Target, a death-on-curing family protein from Corynebacterium: MDIRQVFSLEVIKPLLEELGFVARDWGLVDAALQPPFSTFGGHEFYPDAFSKTAALISSIEDGHPFIDGNKRVGLYLATLMLKAHGLDSFRVPDDEFFDILCRSARGELDVGEIAALLRRHFPSTPGWS

Starting antibody Fv: VH: QVQLVQSGAEVKKPGSSVKVSCKASGDTKNYAISSWVRQAPGQGLEWMGGILTDFGSTNYAPKFQDTVTITADKSTNTVYMEMRSLRSEDTAVYYCASLQRQSNISDWKMPWGQGTLVTVSS VL: QSALTQPASVSGSPGQSITISCTGTSSDDLSDNPVSWYQQHPGKAPKLMIFDTNIRLSGVSNRFSGSKSGNTASLTISGLQVEDEADYYCSSDRPDKKYLVFGGGTKLTVL

In silico complex, binder last:
């Protein structure tokens, strides 16, 4: 399963249209979907689930590619990105997720900060605590 | 703004090694990809390799894979390029560059260092 | 050697439009790979102008545009100005092979 293909405009556009979202320009939406998968020098900029999700949130909240509902689209796509990586997105409380989106939209969080805020809900150590 | 400052020019003998530093200052961003590019006198640009500094993962052009090592020190925001087994044809200006991604694509920047002349002669 | 082919030189007059091409080979096809464009004035470090085929970076004039069709990427400069006189390099990012390659460079002369 290719996560990049899941987030292609070809796949995402019908899903968002069915949910009733209206893009200002689908080219702007496509531009907002690309940063999580951007490469340079043969490296992915955002190689893990949390960095990809953070980049996606930042792209949507800064780019404002929709007439309305950019935060709801951001939440939907961020949830999808975590799920596509096999992560339980419900581990991030809804109010905290929304706070991250709002703070990103106000320019208060960079990608690294968003990734860290998400990652702390997914501890790597199972078992006794 | 991010600025990159490289270590000074070096004169080396064939067979020796050189290690060039590239220190970032200013408002550095996470997930930067730093690259090393060289340019021999009168010649074009040649990509040597790069590093995703947050993860330490490196890529090298095939020509340089056996002789170049790129490392990063996150505590000092410094990237290093070490080249071993120098030859006279390695005489070039060595640049570092760092693609600094922002949330808004139009705000992306790629600062370059000032370049480091490495001269290899007996 | 460079895997990407650029013309050695291109010239134009102020106010004209010019295009600089960047062509891959069969082994280094540009169709599925991002292409970037760099400007280098004499004695200075290069400057990234166009990222990922057509994304113009902050501070780059809208006179610069990038495109790609099949195995050929193009940098177009409209309304040519004297300060555009420089060397221009394309690059292809190869994430499948974990490296990047430059083109040979094009000297742009403005008459």

The site centres on a target loop running from Ser38 to Asp48, flanked by helical residues such as Pro35, Ser58, Asp62 and Val111. Numbering is sequential along each chain. Antibody residues are marked VH or VL, and unmarked residues belong to the target.

All structures and binding effects here come from prediction, not measurement. Each mutant is built on and compared with the template, the best design so far.

## Mutant 1

Applied to the starting antibody, VH L99V is predicted to benefit binding. In CDR-H3, valine packs against Phe40 and Phe45 just as leucine does, while VL Asp93 gains contact with Gly41. The shorter side chain may let these aromatic rings settle more comfortably. This mutant becomes the template.

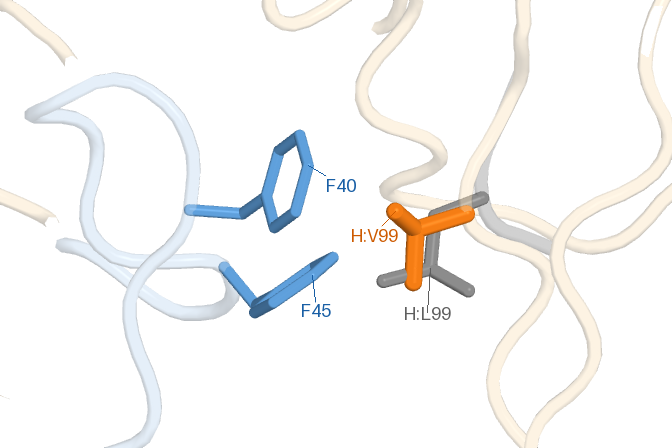
VH L99V beside Phe40 and Phe45, with the old side chain gray, the new one orange and target residues blue. Only one of the repeated predictions is pictured each time, with dashes for its possible hydrogen bonds; only those that persist from model to model count as bonds in the text.

## Mutant 2

Once VH I33V, VL I55N and VL L100V are introduced, the antibody is predicted to bind far more weakly. In the template, VH Ile33 packs against Phe40, His43 and Phe45, VL Leu100 meets Phe40 and Gly41, and VL Ile55 grazes Gln34. The mutant cannot be placed reliably. Trimming two neighbours of Phe40 may leave a gap, but the changes cannot be separated here.

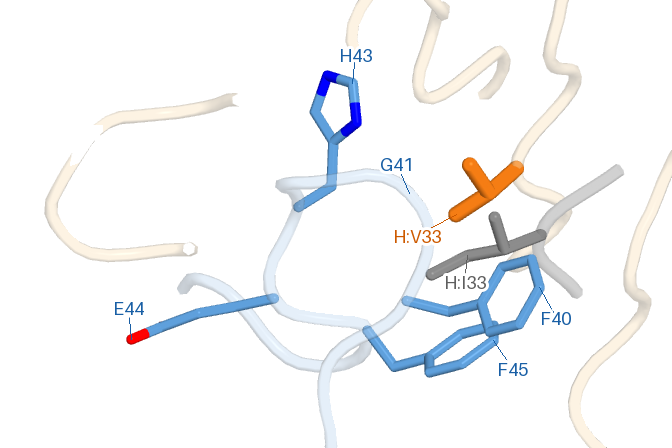
VH I33V with Phe40, His43 and Phe45.

## Mutant 3

The VH F55Y, S57T and S103P mutant shows improved predicted binding. In CDR-H2, VH Tyr55 keeps the packing on Pro47, and its added hydroxyl reaches Asp48. VH Thr57 retains only the backbone hydrogen bond to His43. VH Pro103 still packs against Ser58 and Asp62 but gives up serine's hydrogen bonds to Ser59 and Asp62. The new bond or a stiffer CDR-H3 could explain the gain, and all three changes enter the template together.

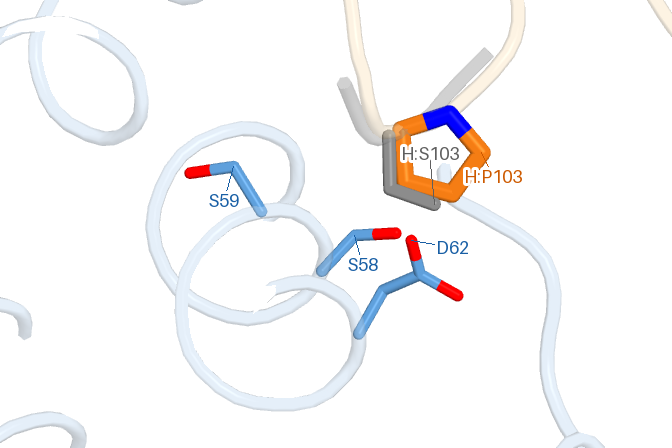
VH S103P with Ser58, Ser59 and Asp62.

## Mutant 4

With VH L52W, the antibody is expected to bind more weakly than the template. Leucine in this CDR-H2 position packs against His43 and Pro47. Tryptophan keeps His43 but trades Pro47 for Glu44 and Phe45, and VH Tyr55 loses its bond to Asp48. The bulky ring probably disturbs the fit at this end of the loop.

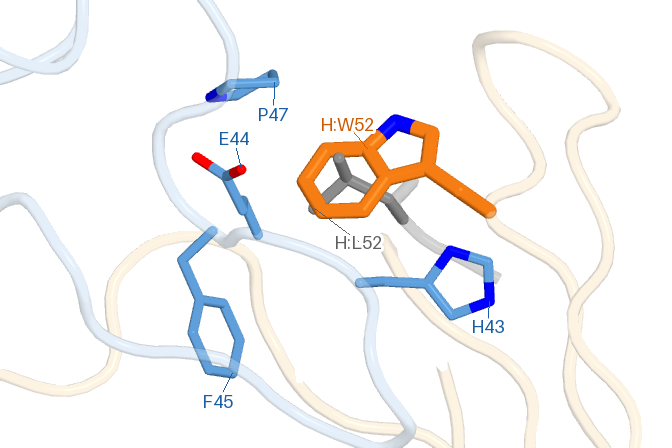
VH L52W with His43, Glu44, Phe45 and Pro47.

## Mutant 5

VH N59G is predicted to be highly detrimental to binding. The CDR-H2 asparagine hydrogen-bonds to the backbone of Gly41 and Gly42, and both bonds to and packs against His43. Glycine offers only a backbone bond to His43. The target's glycines leave their backbone accessible, and a small amide seems well suited to gripping it.

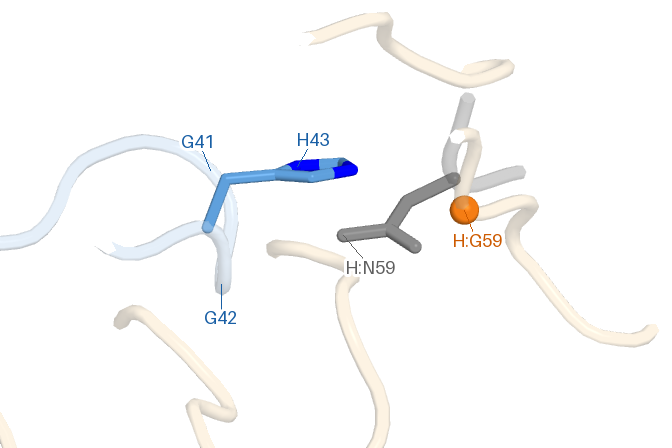
VH N59G with Gly41, Gly42 and His43.

## Mutant 6

Once VH T57N, VH N59H and VL P95L are introduced, the antibody becomes a much weaker binder in the model. VH Asn57 keeps the backbone bond to His43, and VL Leu95 keeps Thr39 while exchanging Gly42 for Glu44. VH His59 packs against Gly42 and His43 but makes none of asparagine's hydrogen bonds. That loss echoes mutant 5, although the other changes may contribute.

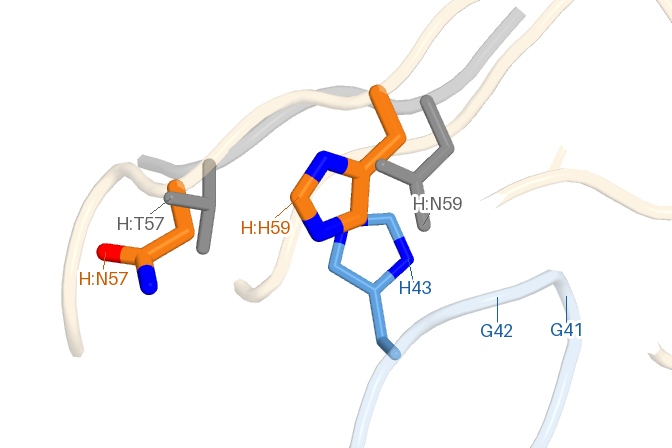
VH N59H and T57N with Gly41, Gly42 and His43.

## Mutant 7

Predicted binding is severely impaired for the VH P103Y, VL I55E and VL D93V mutant. No dependable pose emerges. In the template, VL Asp93 of CDR-L3 packs along Thr39 to Gly41 and hydrogen-bonds to Thr39 and the backbone of Gly41 and Gly42. Valine's side chain cannot form such bonds, but the larger ring near Ser58 and Asp62 or the new charge near Gln34 could also matter.

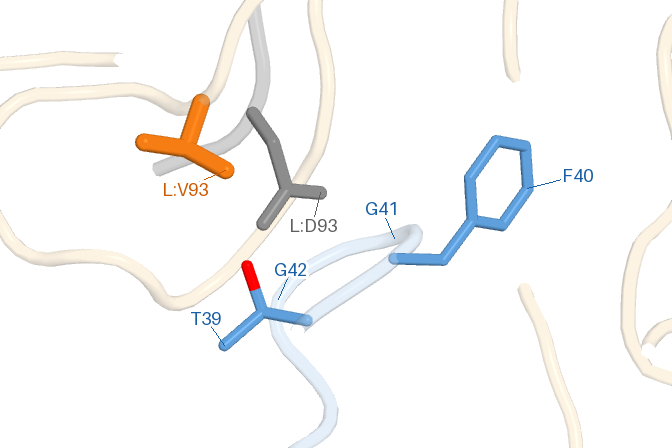
VL D93V laid onto the template's pose, with Thr39, Phe40, Gly41 and Gly42.

## Mutant 8

Carrying VH L52P, Y55F and T58D, the antibody is expected to bind far more weakly than the template. VH Pro52 keeps His43 but loses Pro47, VH Phe55 lacks the hydroxyl for Asp48, and VH Asp58 loses threonine's faint touch on His43. New contacts elsewhere, with Ser38 and Tyr46, apparently do not compensate. As in mutant 4, the hold on Pro47 and Asp48 loosens, though no single change can be blamed.

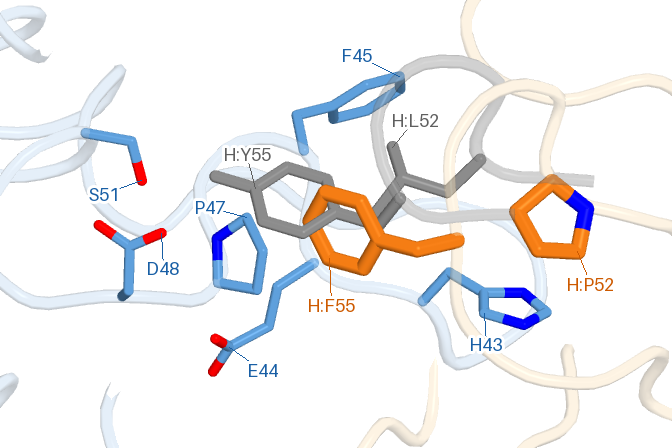
VH L52P and Y55F with His43, Pro47 and Asp48.

## Mutant 9

Applied alone, VL D93L is predicted to be very damaging to binding, and the complex has no trustworthy pose. Leucine is close to aspartate in shape but cannot accept hydrogen bonds. This suggests that the stretch from Thr39 to Gly42 needs a polar partner here.

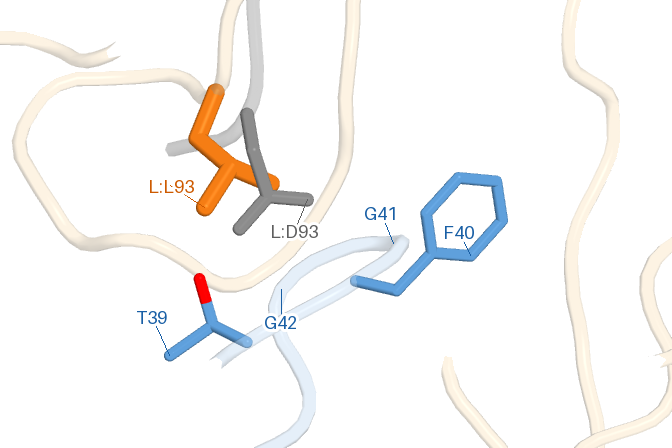
VL D93L laid onto the template's pose, with Thr39, Phe40, Gly41 and Gly42.

## Mutant 10

Once VH K29N, T57L and P103N are introduced, predicted binding becomes much weaker. The CDR-H1 change removes the salt bridge from VH Lys29 to Asp110. VH Asn103 only brushes Ser58, Asp62 and nearby residues where proline packs, while VH Leu57 preserves the backbone bond to His43. Either the lost charge pair or the looser packing might be responsible.

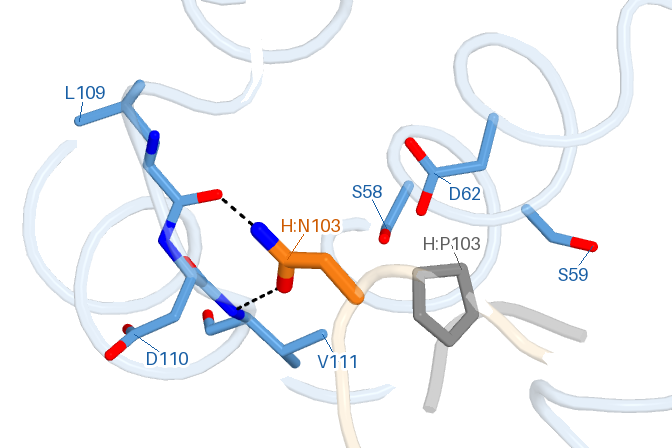
VH P103N with Ser58, Asp62, Asp110 and Val111.

## Mutant 11

The VL L100V mutant is strongly impaired in predicted binding. Leucine in CDR-L3 reaches both Phe40 and Gly41, but valine reaches only Gly41. Although VL Leu48 picks up Phe40, VH Trp47 and VH Asn59 both lose their hold on Gly41. Leucine's length seems to help seat the loop between the two chains, and this change alone could account for mutant 2.

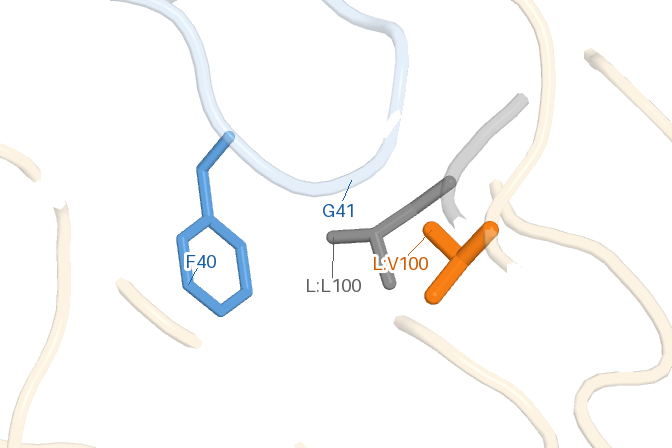
VL L100V with Phe40 and Gly41.

## Mutant 12

With VL D93Y, the antibody is expected to bind far more weakly than the template. Its position on the target is again uncertain. Tyrosine can form hydrogen bonds, but its hydroxyl sits beyond a large ring and probably cannot replace the compact carboxylate against Thr39, Gly41 and Gly42.

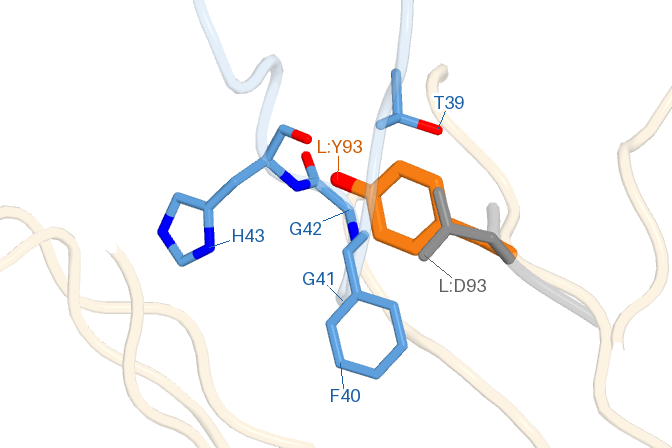
VL D93Y laid onto the template's pose, with Thr39 through His43.

## Mutant 13

Together, VH S35G, VH G50Y and VL F51L are predicted to be highly detrimental, leaving no credible pose. The original residues make only glancing contacts: VH Ser35 with Phe40, VH Gly50 with His43, and VL Phe51 with Ser38, Thr39, Phe40 and Phe45. A tyrosine in place of glycine may crowd His43, but the cause is unresolved.

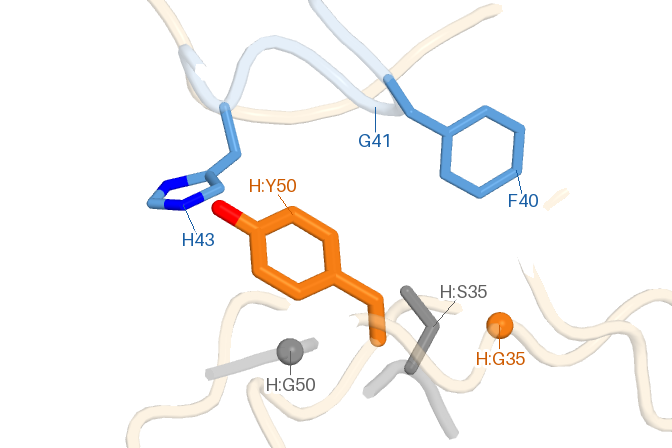
VH G50Y and S35G with Phe40, Gly41 and His43.

## Mutant 14

Once VH I33V, VH V99P and VL D93S are introduced, the modelled antibody becomes a far weaker binder. VH Val33 keeps Phe45 but loses Phe40 and His43, while VH Pro99 retains both phenylalanines. VL Ser93 still bonds to the backbone of Gly41 and Gly42, but loses the bond to Thr39 and aspartate's packing. Both shortened side chains cover less of the loop, a plausible shared cause.

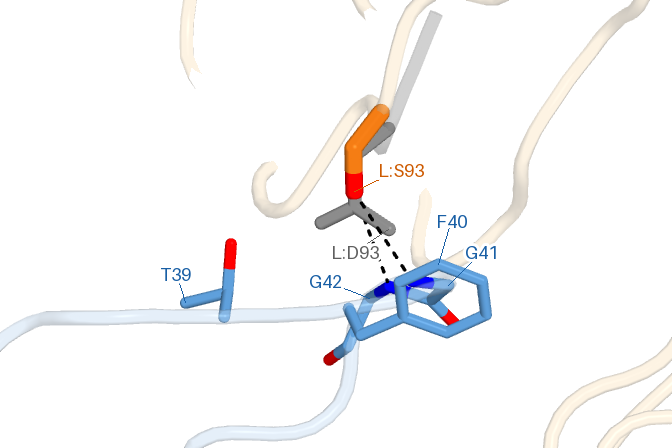
VL D93S with Thr39, Phe40, Gly41 and Gly42.

## Mutant 15

Predicted binding is impaired for the VL Y99G mutant. Tyrosine and glycine alike barely reach Gly41 and Gly42 from CDR-L3. The losses lie elsewhere: VH Trp47 leaves Gly41, VH Asn59 loses its bond to Gly42, and VH Pro103 leaves Asp62. The ring may therefore support the binding surface indirectly.

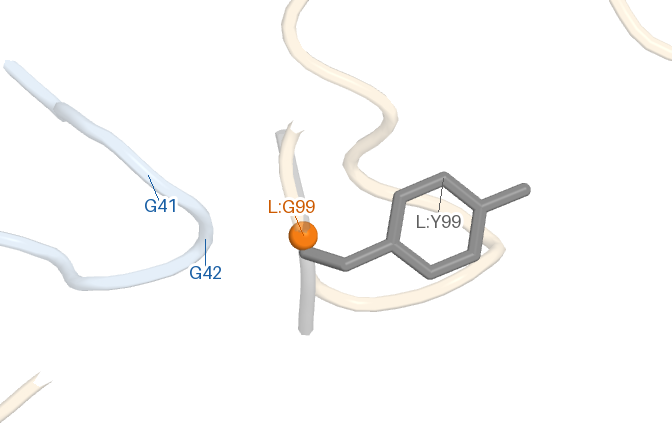
VL Y99G with Gly41 and Gly42.

## Mutant 16

With VL Y99I, the antibody is expected to bind more weakly than the template. Isoleucine skims the same two glycines, and VL Phe51 gains packing on Ser38. The contacts do not explain the decline, though a structural role for tyrosine would fit both replacements.

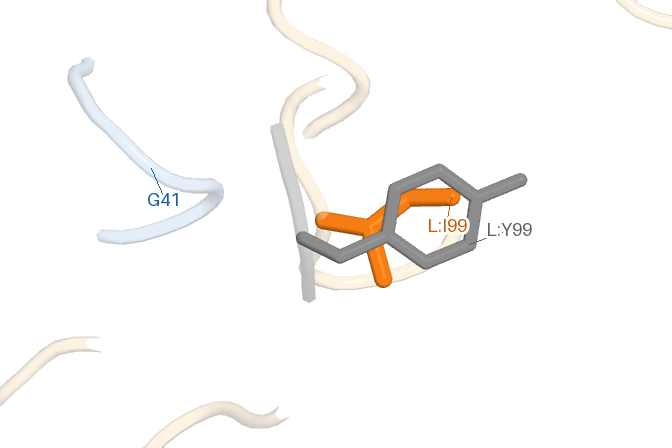
VL Y99I with Gly41.

## Mutant 17

VH R101P is predicted to benefit binding. Proline keeps arginine's packing against Phe45 and Tyr46 while giving up a hydrogen bond to the Phe45 backbone. VH Ala32 loses Phe45, but VH Tyr31 gains packing on Tyr46, Ser51 and Val111. A compact, rigid ring may steady CDR-H3 and let CDR-H1 approach. The change is kept.

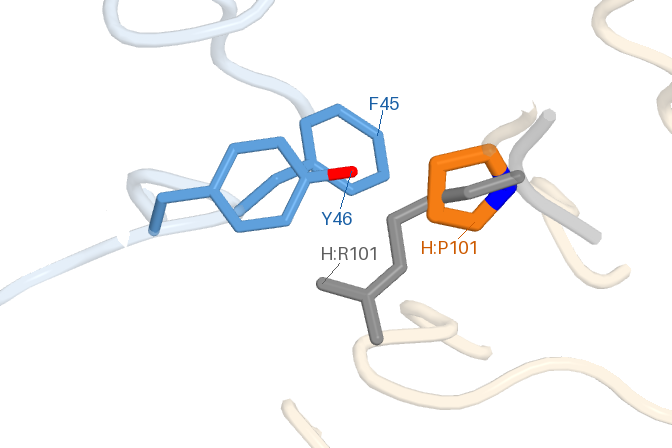
VH R101P with Phe45 and Tyr46.

## What the target favors

Mutant 17 is the best design overall, carrying VH F55Y, S57T, L99V, R101P and S103P. It is predicted to bind far better than the starting antibody, with a confidently modelled interface.

Final sequence: VH: QVQLVQSGAEVKKPGSSVKVSCKASGDTKNYAISSWVRQAPGQGLEWMGGILTDYGTTNYAPKFQDTVTITADKSTNTVYMEMRSLRSEDTAVYYCASVQPQPNISDWKMPWGQGTLVTVSS VL: QSALTQPASVSGSPGQSITISCTGTSSDDLSDNPVSWYQQHPGKAPKLMIFDTNIRLSGVSNRFSGSKSGNTASLTISGLQVEDEADYYCSSDRPDKKYLVFGGGTKLTVL

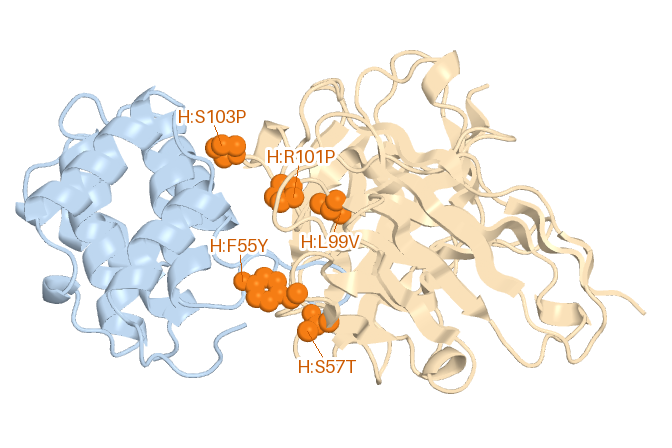
The final complex, with the target pale blue, the antibody pale orange and side chains that differ from the start as orange spheres.

The predictions favor short polar side chains against the stretch from Thr39 to His43, specifically aspartate at VL 93 and asparagine at VH 59. Around Phe40, Phe45 and Tyr46, they favor closely fitted nonpolar residues: VH Ile33, Val99 and Pro101, and VL Leu100, with VH Tyr31 alongside. At Pro47 and Asp48, they favor VH Leu52 and Tyr55. The support for VH Ile33 and Tyr55, like that for VH Thr57 and Pro103, comes only from combined changes.

The models argue against nonpolar or bulky replacements at VL 93, removing the amide at VH 59, shortening VL Leu100 and putting tryptophan at VH 52. They also favor keeping VL Tyr99, even though it makes little direct contact with the target.